Mutating a nanobody against a stress-response A/B barrel protein

The target was a stress-response A/B barrel domain-containing protein from leotiomyceta.

Target sequence: MTVVHVVLFRFLPTTTLAQKSSFLREIKTLRHLPCVKDQRLIVGGPSISEPKDVSQGFEFGLVSFHKDRAGLEEYQGSLEHERVASQYIRPIKENVIRFDFEVPEEDEHLVGVLPMLGALAGKQ

Starting nanobody, numbered sequentially rather than by an antibody scheme: QVQLQESGGGLVQPGGSLRLSCAASGRLSGDYFTSWFRQAPGKEREFVAVASSRSSRIFYADSVQGRFTVSRDDAKNTVYLQMNSLKPEDTAVYYCAIKELLGGGRSKDYWGQGTQVTVSA

Structure prediction before any mutation:
Amino acid sequence: MTVVHVVLFRFLPTTTLAQKSSFLREIKTLRHLPCVKDQRLIVGGPSISEPKDVSQGFEFGLVSFHKDRAGLEEYQGSLEHERVASQYIRPIKENVIRFDFEVPEEDEHLVGVLPMLGALAGKQ
Amino acid sequence: QVQLQESGGGLVQPGGSLRLSCAASGRLSGDYFTSWFRQAPGKEREFVAVASSRSSRIFYADSVQGRFTVSRDDAKNTVYLQMNSLKPEDTAVYYCAIKELLGGGRSKDYWGQGTQVTVSA
């Protein structure tokens, strides 16, 4: 079953815009790891939720897709991931929420090849 | 439980070299990362290098790439940071760290106490 990896980031109040930009740039490099399904790793922020306090100070979110639990384990234990975490996350991190789940069999079609079909259609 | 002790810091002139050691007491049961960080006075702690127990690959911060080299002596349970072509900007307290992988995305961190490196004329 496909695993969805969800992470919410709350950064220290002293975090600069340059540090946030570097975090965004570098974490996106992880999408190219073979253990990330179909290069599907999305990071975004700041939160657009209203009222702002419903996000409880979490500014950025990541969603990534992995073939299975072993794929997620390989992602989290990779040297590439550790470089990004150590250099661009740990120095500015205040707190992190992680929520991982398996996609139910009946919903696997929702995470399948649709992005690839969209890319082909966009070339027309 | 692992304890880490850095050594080999000191005063050196620009262009000089130092080798830092990080001795670990005890052994890790799983895969792990070994990292070097540094902190200059009035600045935040910054990444220097990271190596994996699974491979010979090493990543370095851009500011030290080509000048610093990480190596390991498994018999002595020690990791080294060879620092060449030192610059005044390299002046900092240097820390080694280990992140032990526990499975399921869980990990445990170990930190050394740090060793001072000063680069000045």

All structures and outcomes described here were computed, not measured.

1. The first variant carried F33K in CDR1, replacing a phenylalanine that lay against target G77, S78, L79 and E82. It scored far below the starting design, which remained the incumbent, the best design so far. No reliable binding mode emerged. Although lysine might have paired with target E82, its flexible, charged chain was probably a poor substitute for a broad aromatic face.

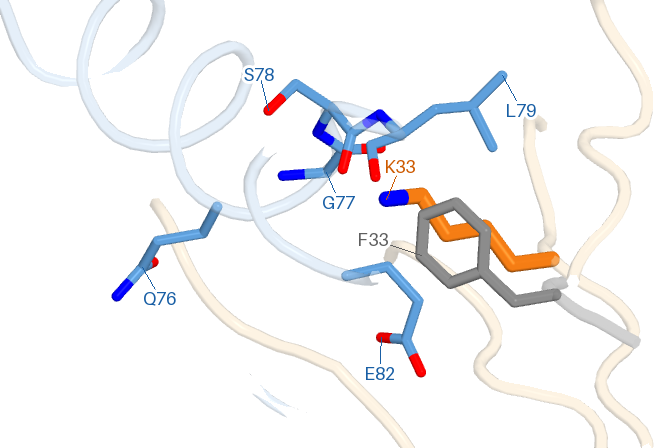
F33K, with the old side chain in gray, the new one in orange, and target Q76, G77, S78, L79 and E82 in blue. These views use one predicted model apiece and draw its polar contacts as dashes; the text goes by what most predictions agree on, which may be fewer bonds.

2. G103S added a side chain to a CDR3 glycine that only grazed target E73. This variant scored below the incumbent. The serine found no lasting contact, and the backbone hydrogen bond from binder G105 to target R98 disappeared. Glycine can adopt backbone angles that other residues disfavor, so the mutation may have reshaped the loop.

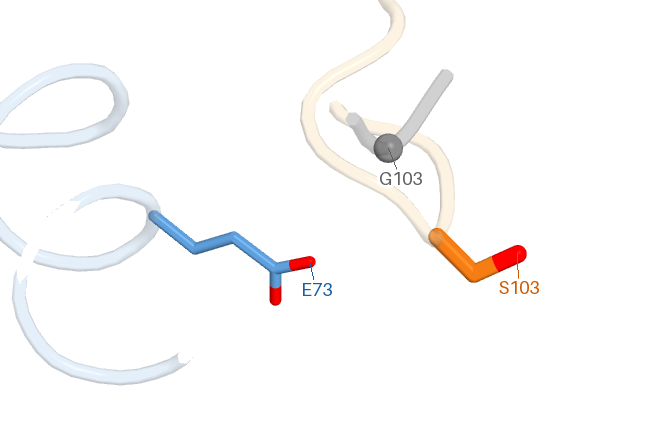
G103S beside target E73.

3. V50L lengthened a CDR2 side chain that rested on target L79 and R83. The mutation was predicted to destabilize the complex severely, and the nanobody could not be placed with confidence. Since both residues are hydrophobic, size or shape was the likely cause: leucine has one more carbon than valine and branches farther from the backbone.

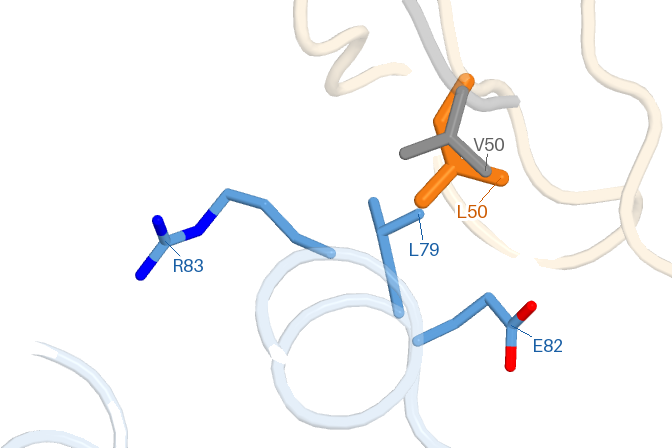
V50L with target L79, E82 and R83.

4. L28T+D31K+F33N+T34D changed four CDR1 residues, of which only F33 had held steady contacts, with target G77, S78, L79 and E82. The combination scored far below the incumbent and gave no dependable model of the complex. Loss of the aromatic ring was a plausible cause, given F33K, but the other mutations could also have contributed.

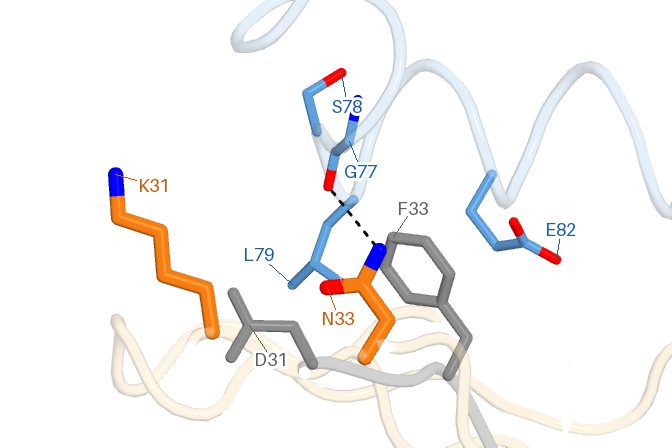
F33N and D31K with target G77, S78, L79 and E82.

5. F59R put arginine in place of a CDR2 ring that covered target L79, E80 and R83. It was predicted to destabilize the complex. R59 still touched target L79 and R83 and formed a salt bridge with E80, but its positive charge sat near that of R83. Binder F47 gained contact with target R83, while three binder-to-target links vanished: the R57–E80 and K99–E82 salt bridges and the G105–R98 backbone hydrogen bond. These losses and the repulsion probably outweighed the new ion pair.

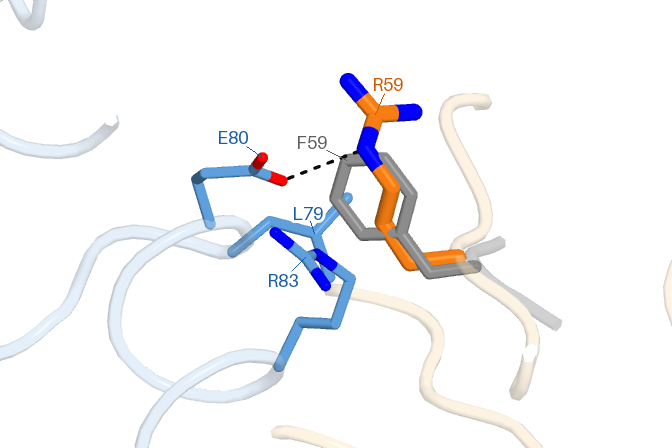
F59R with target L79, E80 and R83.

6. R57F+I58T+K99D+G104P spanned two loops. In CDR2, R57 had touched target L79 and paired with E80, while I58 brushed L79; in CDR3, K99 had formed a salt bridge with target E82, and the G104 backbone a hydrogen bond with target E73. The variant scored far below the incumbent, leaving the binding mode uncertain. Aspartate could have repelled target E82, and proline restricts the backbone and lacks an amide hydrogen, but neither effect was isolated.

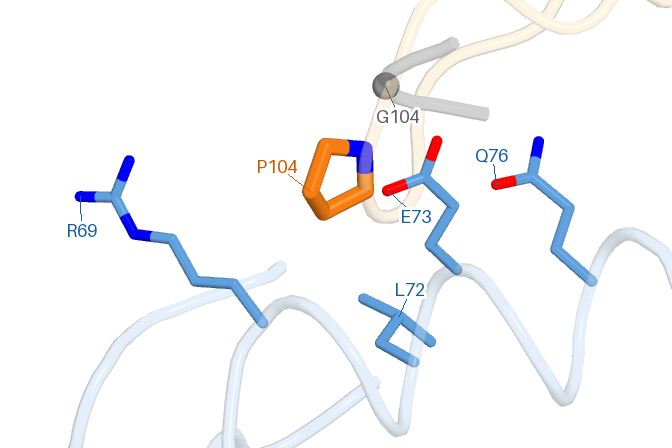
G104P with target R69, L72, E73 and Q76.

7. S35H+V50T+R57P+I58P altered a CDR1 serine with no steady target partner and three CDR2 residues near target L79. Of these, V50 had also met target R83, and R57 had paired with target E80. A large destabilization was predicted, with no convincing arrangement of the two proteins. Consecutive prolines may have distorted CDR2, and threonine brought a hydroxyl to a nonpolar contact, although the individual costs could not be separated.

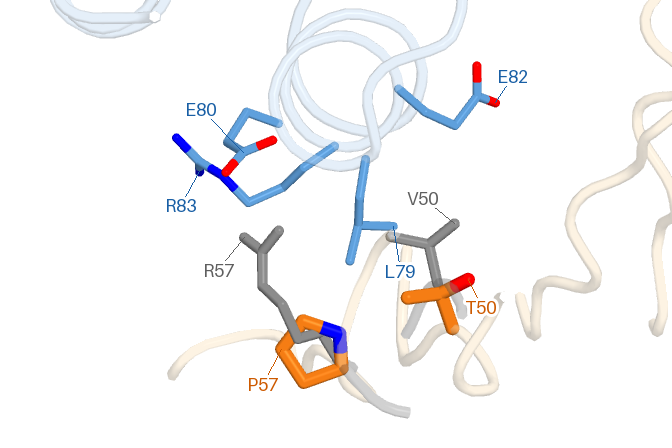
V50T and R57P, superimposed on the earlier design's pose, with target L79, E80, E82 and R83.

8. S55D+I58V changed two CDR2 residues: S55 had no persistent contact, and I58 only skimmed target L79. The pair scored above the incumbent and was carried forward. Both D55 and V58 made marginal contact with target L79, too little to explain the gain or to assign it to either mutation.

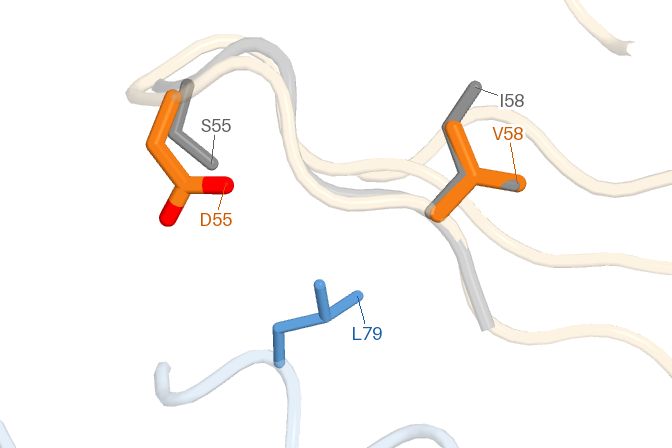
I58V and S55D near target L79.

9. D109E extended an acidic CDR3 residue that formed a salt bridge with target R90 in the incumbent. The mutation was predicted to stabilize the complex, and it joined S55D+I58V in the new incumbent. E109 kept the same bridge. Its extra methylene perhaps let the carboxylate meet the arginine with less strain.

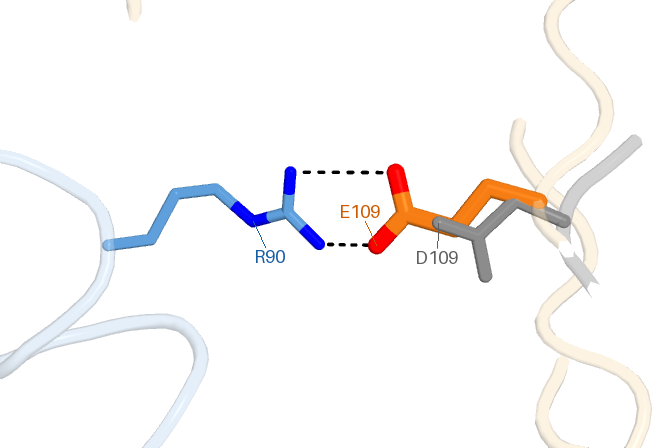
D109E beside target R90.

10. A51S added a hydroxyl to a CDR2 alanine that scarcely reached target L79. The variant scored about level with the incumbent and was not adopted. Serine made the same glancing contact, suggesting that the interface depended little on the difference between these small residues.

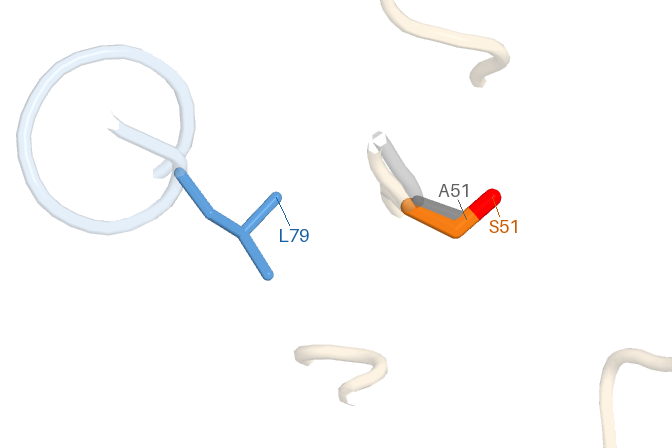
A51S near target L79.

11. S52I+F59D replaced two CDR2 residues that leaned on target L79, with F59 also reaching target E80 and R83. It scored far below the incumbent, and no trustworthy complex was obtained. Aspartate removed a nonpolar surface and would have put negative charge near target E80, while isoleucine may have crowded target L79. Either or both could have been responsible.

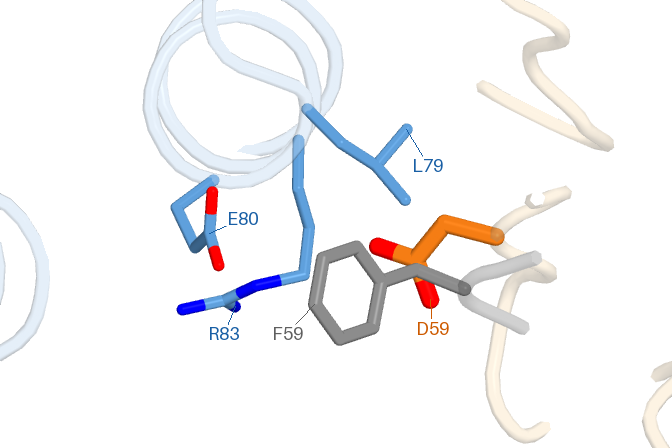
F59D with target L79, E80 and R83.

12. F33D+R57Q+G103Y+G105Y involved all three CDRs. F33 had covered target G77, S78, L79 and E82, and R57 had engaged target L79 and E80. G103 had grazed target E73, and the G105 backbone had bonded to target R98. The set was predicted to destabilize the complex greatly, and the nanobody's position was unresolved. Losing a ring and a salt bridge while loading a flexible loop with tyrosines probably disrupted several parts of the interface at once.

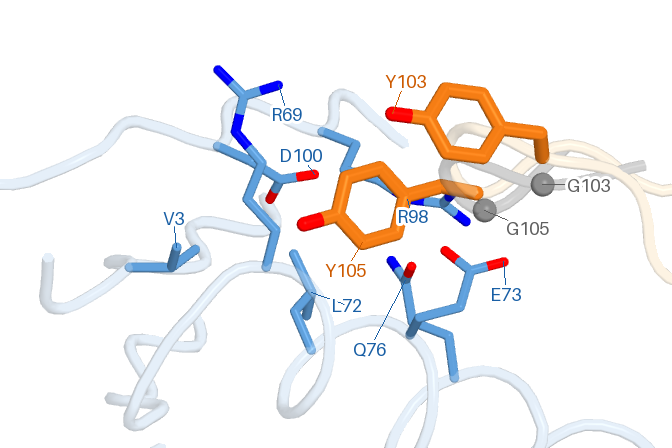
G105Y and G103Y, overlaid on the earlier design's pose, with target residues including L72, E73, Q76, R98 and D100.

13. F59Y+G105E modified the CDR2 ring over target L79, E80 and R83, and the CDR3 glycine whose backbone bonded to target R98. The variant scored below the incumbent. Y59 kept the ring's partners, while E105 touched target L72 and Q76 and exchanged the backbone bond for a salt bridge with R98. It also approached the negatively charged target D100. Repulsion or reduced loop flexibility may have been costly, though an effect of the tyrosine hydroxyl could not be excluded.

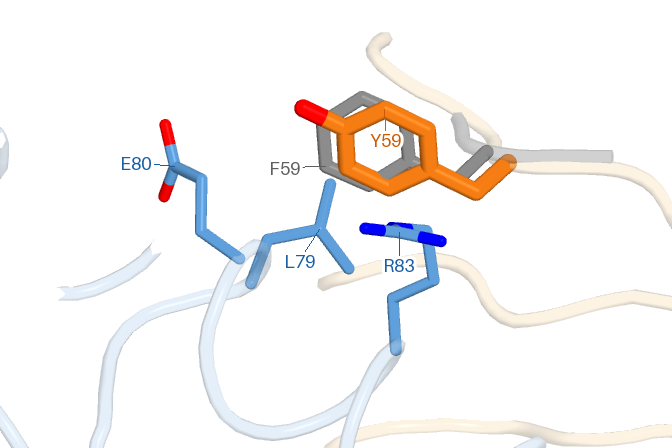
F59Y with target L79, E80 and R83.

14. K99H+E109Q changed the CDR3 residues that formed salt bridges with target E82 and R90, respectively. The pair was predicted to destabilize the complex. H99 stayed against target E82 and hydrogen-bonded to it, and Q109 lay against target R90, but neither bridge survived. In the framework, F37 lost contact with target R90, and F47 with target S86. Largely neutral polar groups apparently could not replace the two charges together.

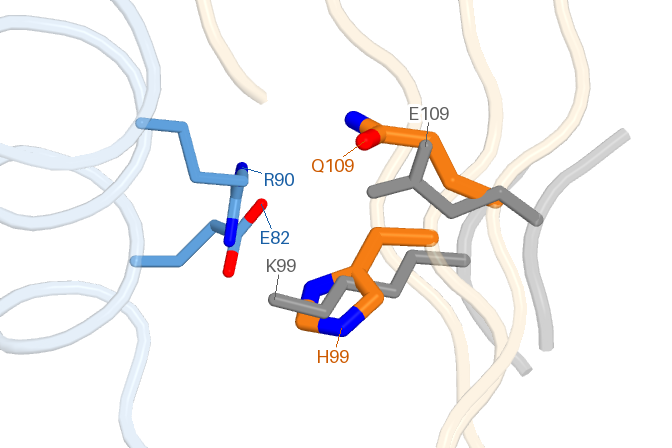
K99H and E109Q with target E82 and R90.

15. V50F+R57K+K99R+G105S altered the valine against target L79 and R83, the basic residues paired with target E80 and E82, and the glycine bonded to target R98. It scored far below the incumbent and yielded no credible binding geometry, even though every charge was conserved. In light of V50L, crowding by phenylalanine was a reasonable suspect, but it was not tested alone.

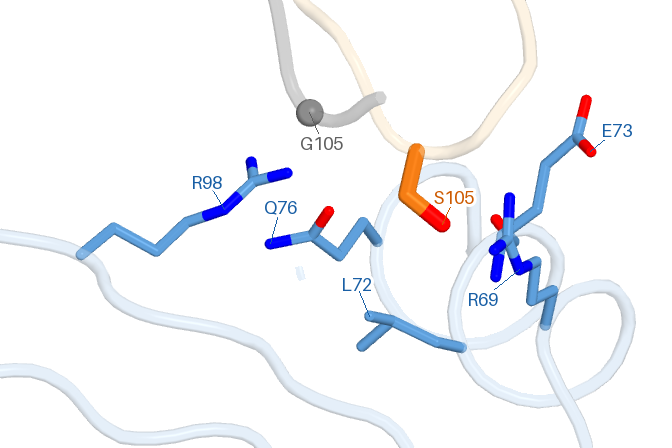
G105S with target R69, L72, E73, Q76 and R98.

16. S52G+F59M trimmed the CDR2 serine against target L79 and replaced the ring over target L79, E80 and R83. Predicted stability was essentially unchanged, so the incumbent stayed. G52 made only faint contact with target L79, M59 retained the ring's partners, and binder F47 gained contact with target R83. At least alongside G52, position 59 seemed to need a sizeable hydrophobic group more than an aromatic one.

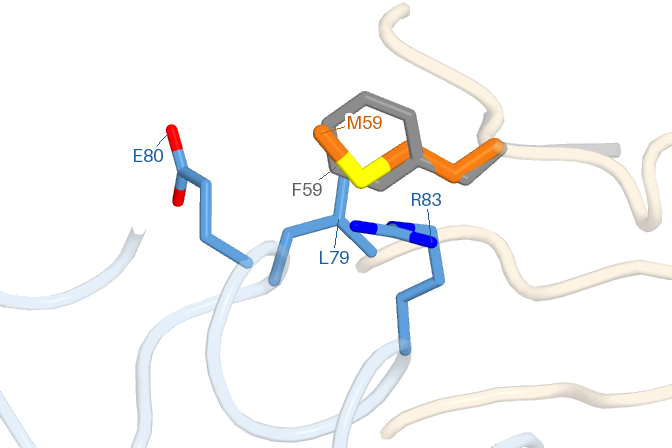
F59M with target L79, E80 and R83.

17. G105K changed only the CDR3 glycine whose backbone hydrogen-bonded to target R98. The variant scored below the incumbent. Lysine lay along target L72 and Q76 and formed a salt bridge with target D100, but the backbone bond was gone. Side chains of either charge had now added contacts here in lower-scoring variants, suggesting that the backbone geometry of glycine mattered more.

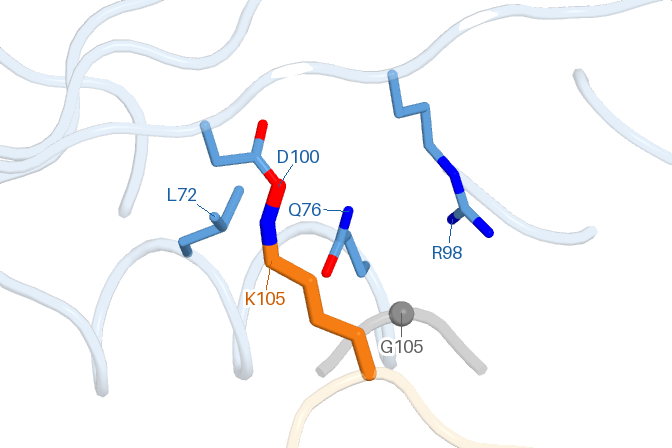
G105K with target L72, Q76, R98 and D100.

18. L28V+D31L+S53N+E100Q changed two residues in CDR1 and one each in CDR2 and CDR3, none in steady contact with the target. The combination was predicted to stabilize the complex and became the incumbent. Of the new residues, only L31 engaged the target, settling against G77. Binder D55 now rested on target L79, near the like charge of target E80, while binder S52 and R57 no longer packed against L79. The leucine contact may have helped, but no mutation could be credited individually.

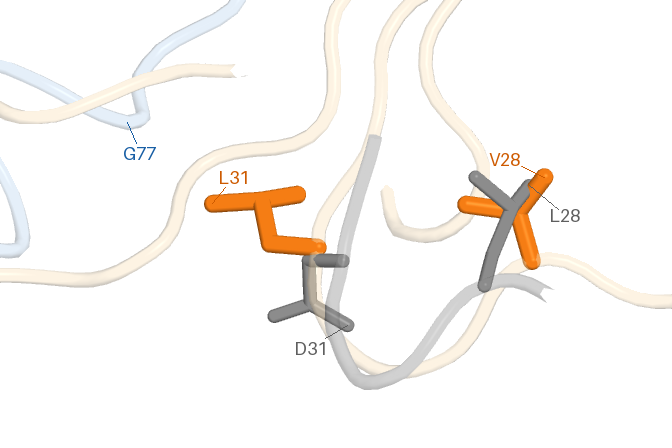
D31L and L28V with target G77.

The best design overall carried L28V+D31L+S53N+S55D+I58V+E100Q+D109E. It scored far above the starting nanobody, and its interface was predicted with confidence.

Final sequence: QVQLQESGGGLVQPGGSLRLSCAASGRVSGLYFTSWFRQAPGKEREFVAVASNRDSRVFYADSVQGRFTVSRDDAKNTVYLQMNSLKPEDTAVYYCAIKQLLGGGRSKEYWGQGTQVTVSA

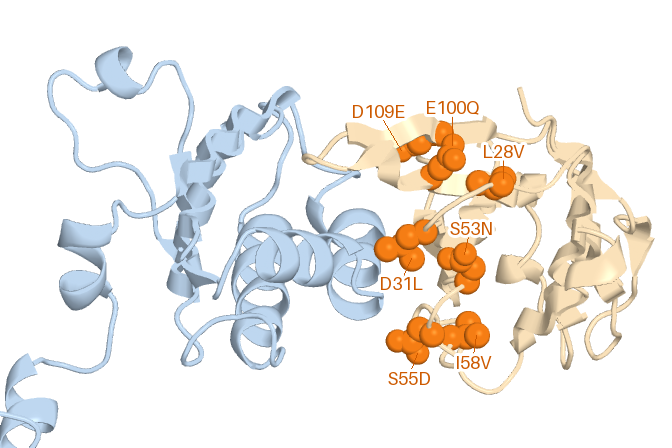
The final complex, with the target in pale blue, the binder in pale orange, and side chains that differ from the start as orange spheres.

The predictions favored a binder that covered the target's helical surface around L79 with closely fitting nonpolar side chains. On the binder, this meant phenylalanine at 33, a compact valine at 50, and phenylalanine at 59, where methionine was comparable in combination with S52G. Framework F37 and F47, which were never varied, extended the contact to target S86, Q87 and R90. Around this core, the favored designs matched charges, pairing binder R57 with target E80, K99 with target E82, and residue 109 with target R90, where glutamate outscored aspartate. They also retained glycines at 103 to 105, the last two supplying backbone hydrogen bonds to target E73 and R98.

The predictions disfavored extra bulk at binder position 50, charge at 33 or 59, neutralizing 99 and 109 together, and replacing the CDR3 glycines, even when a new salt bridge appeared. Predicted gains came from keeping the core, lengthening an existing acidic partner, and changing groups of residues at the margins of the interface.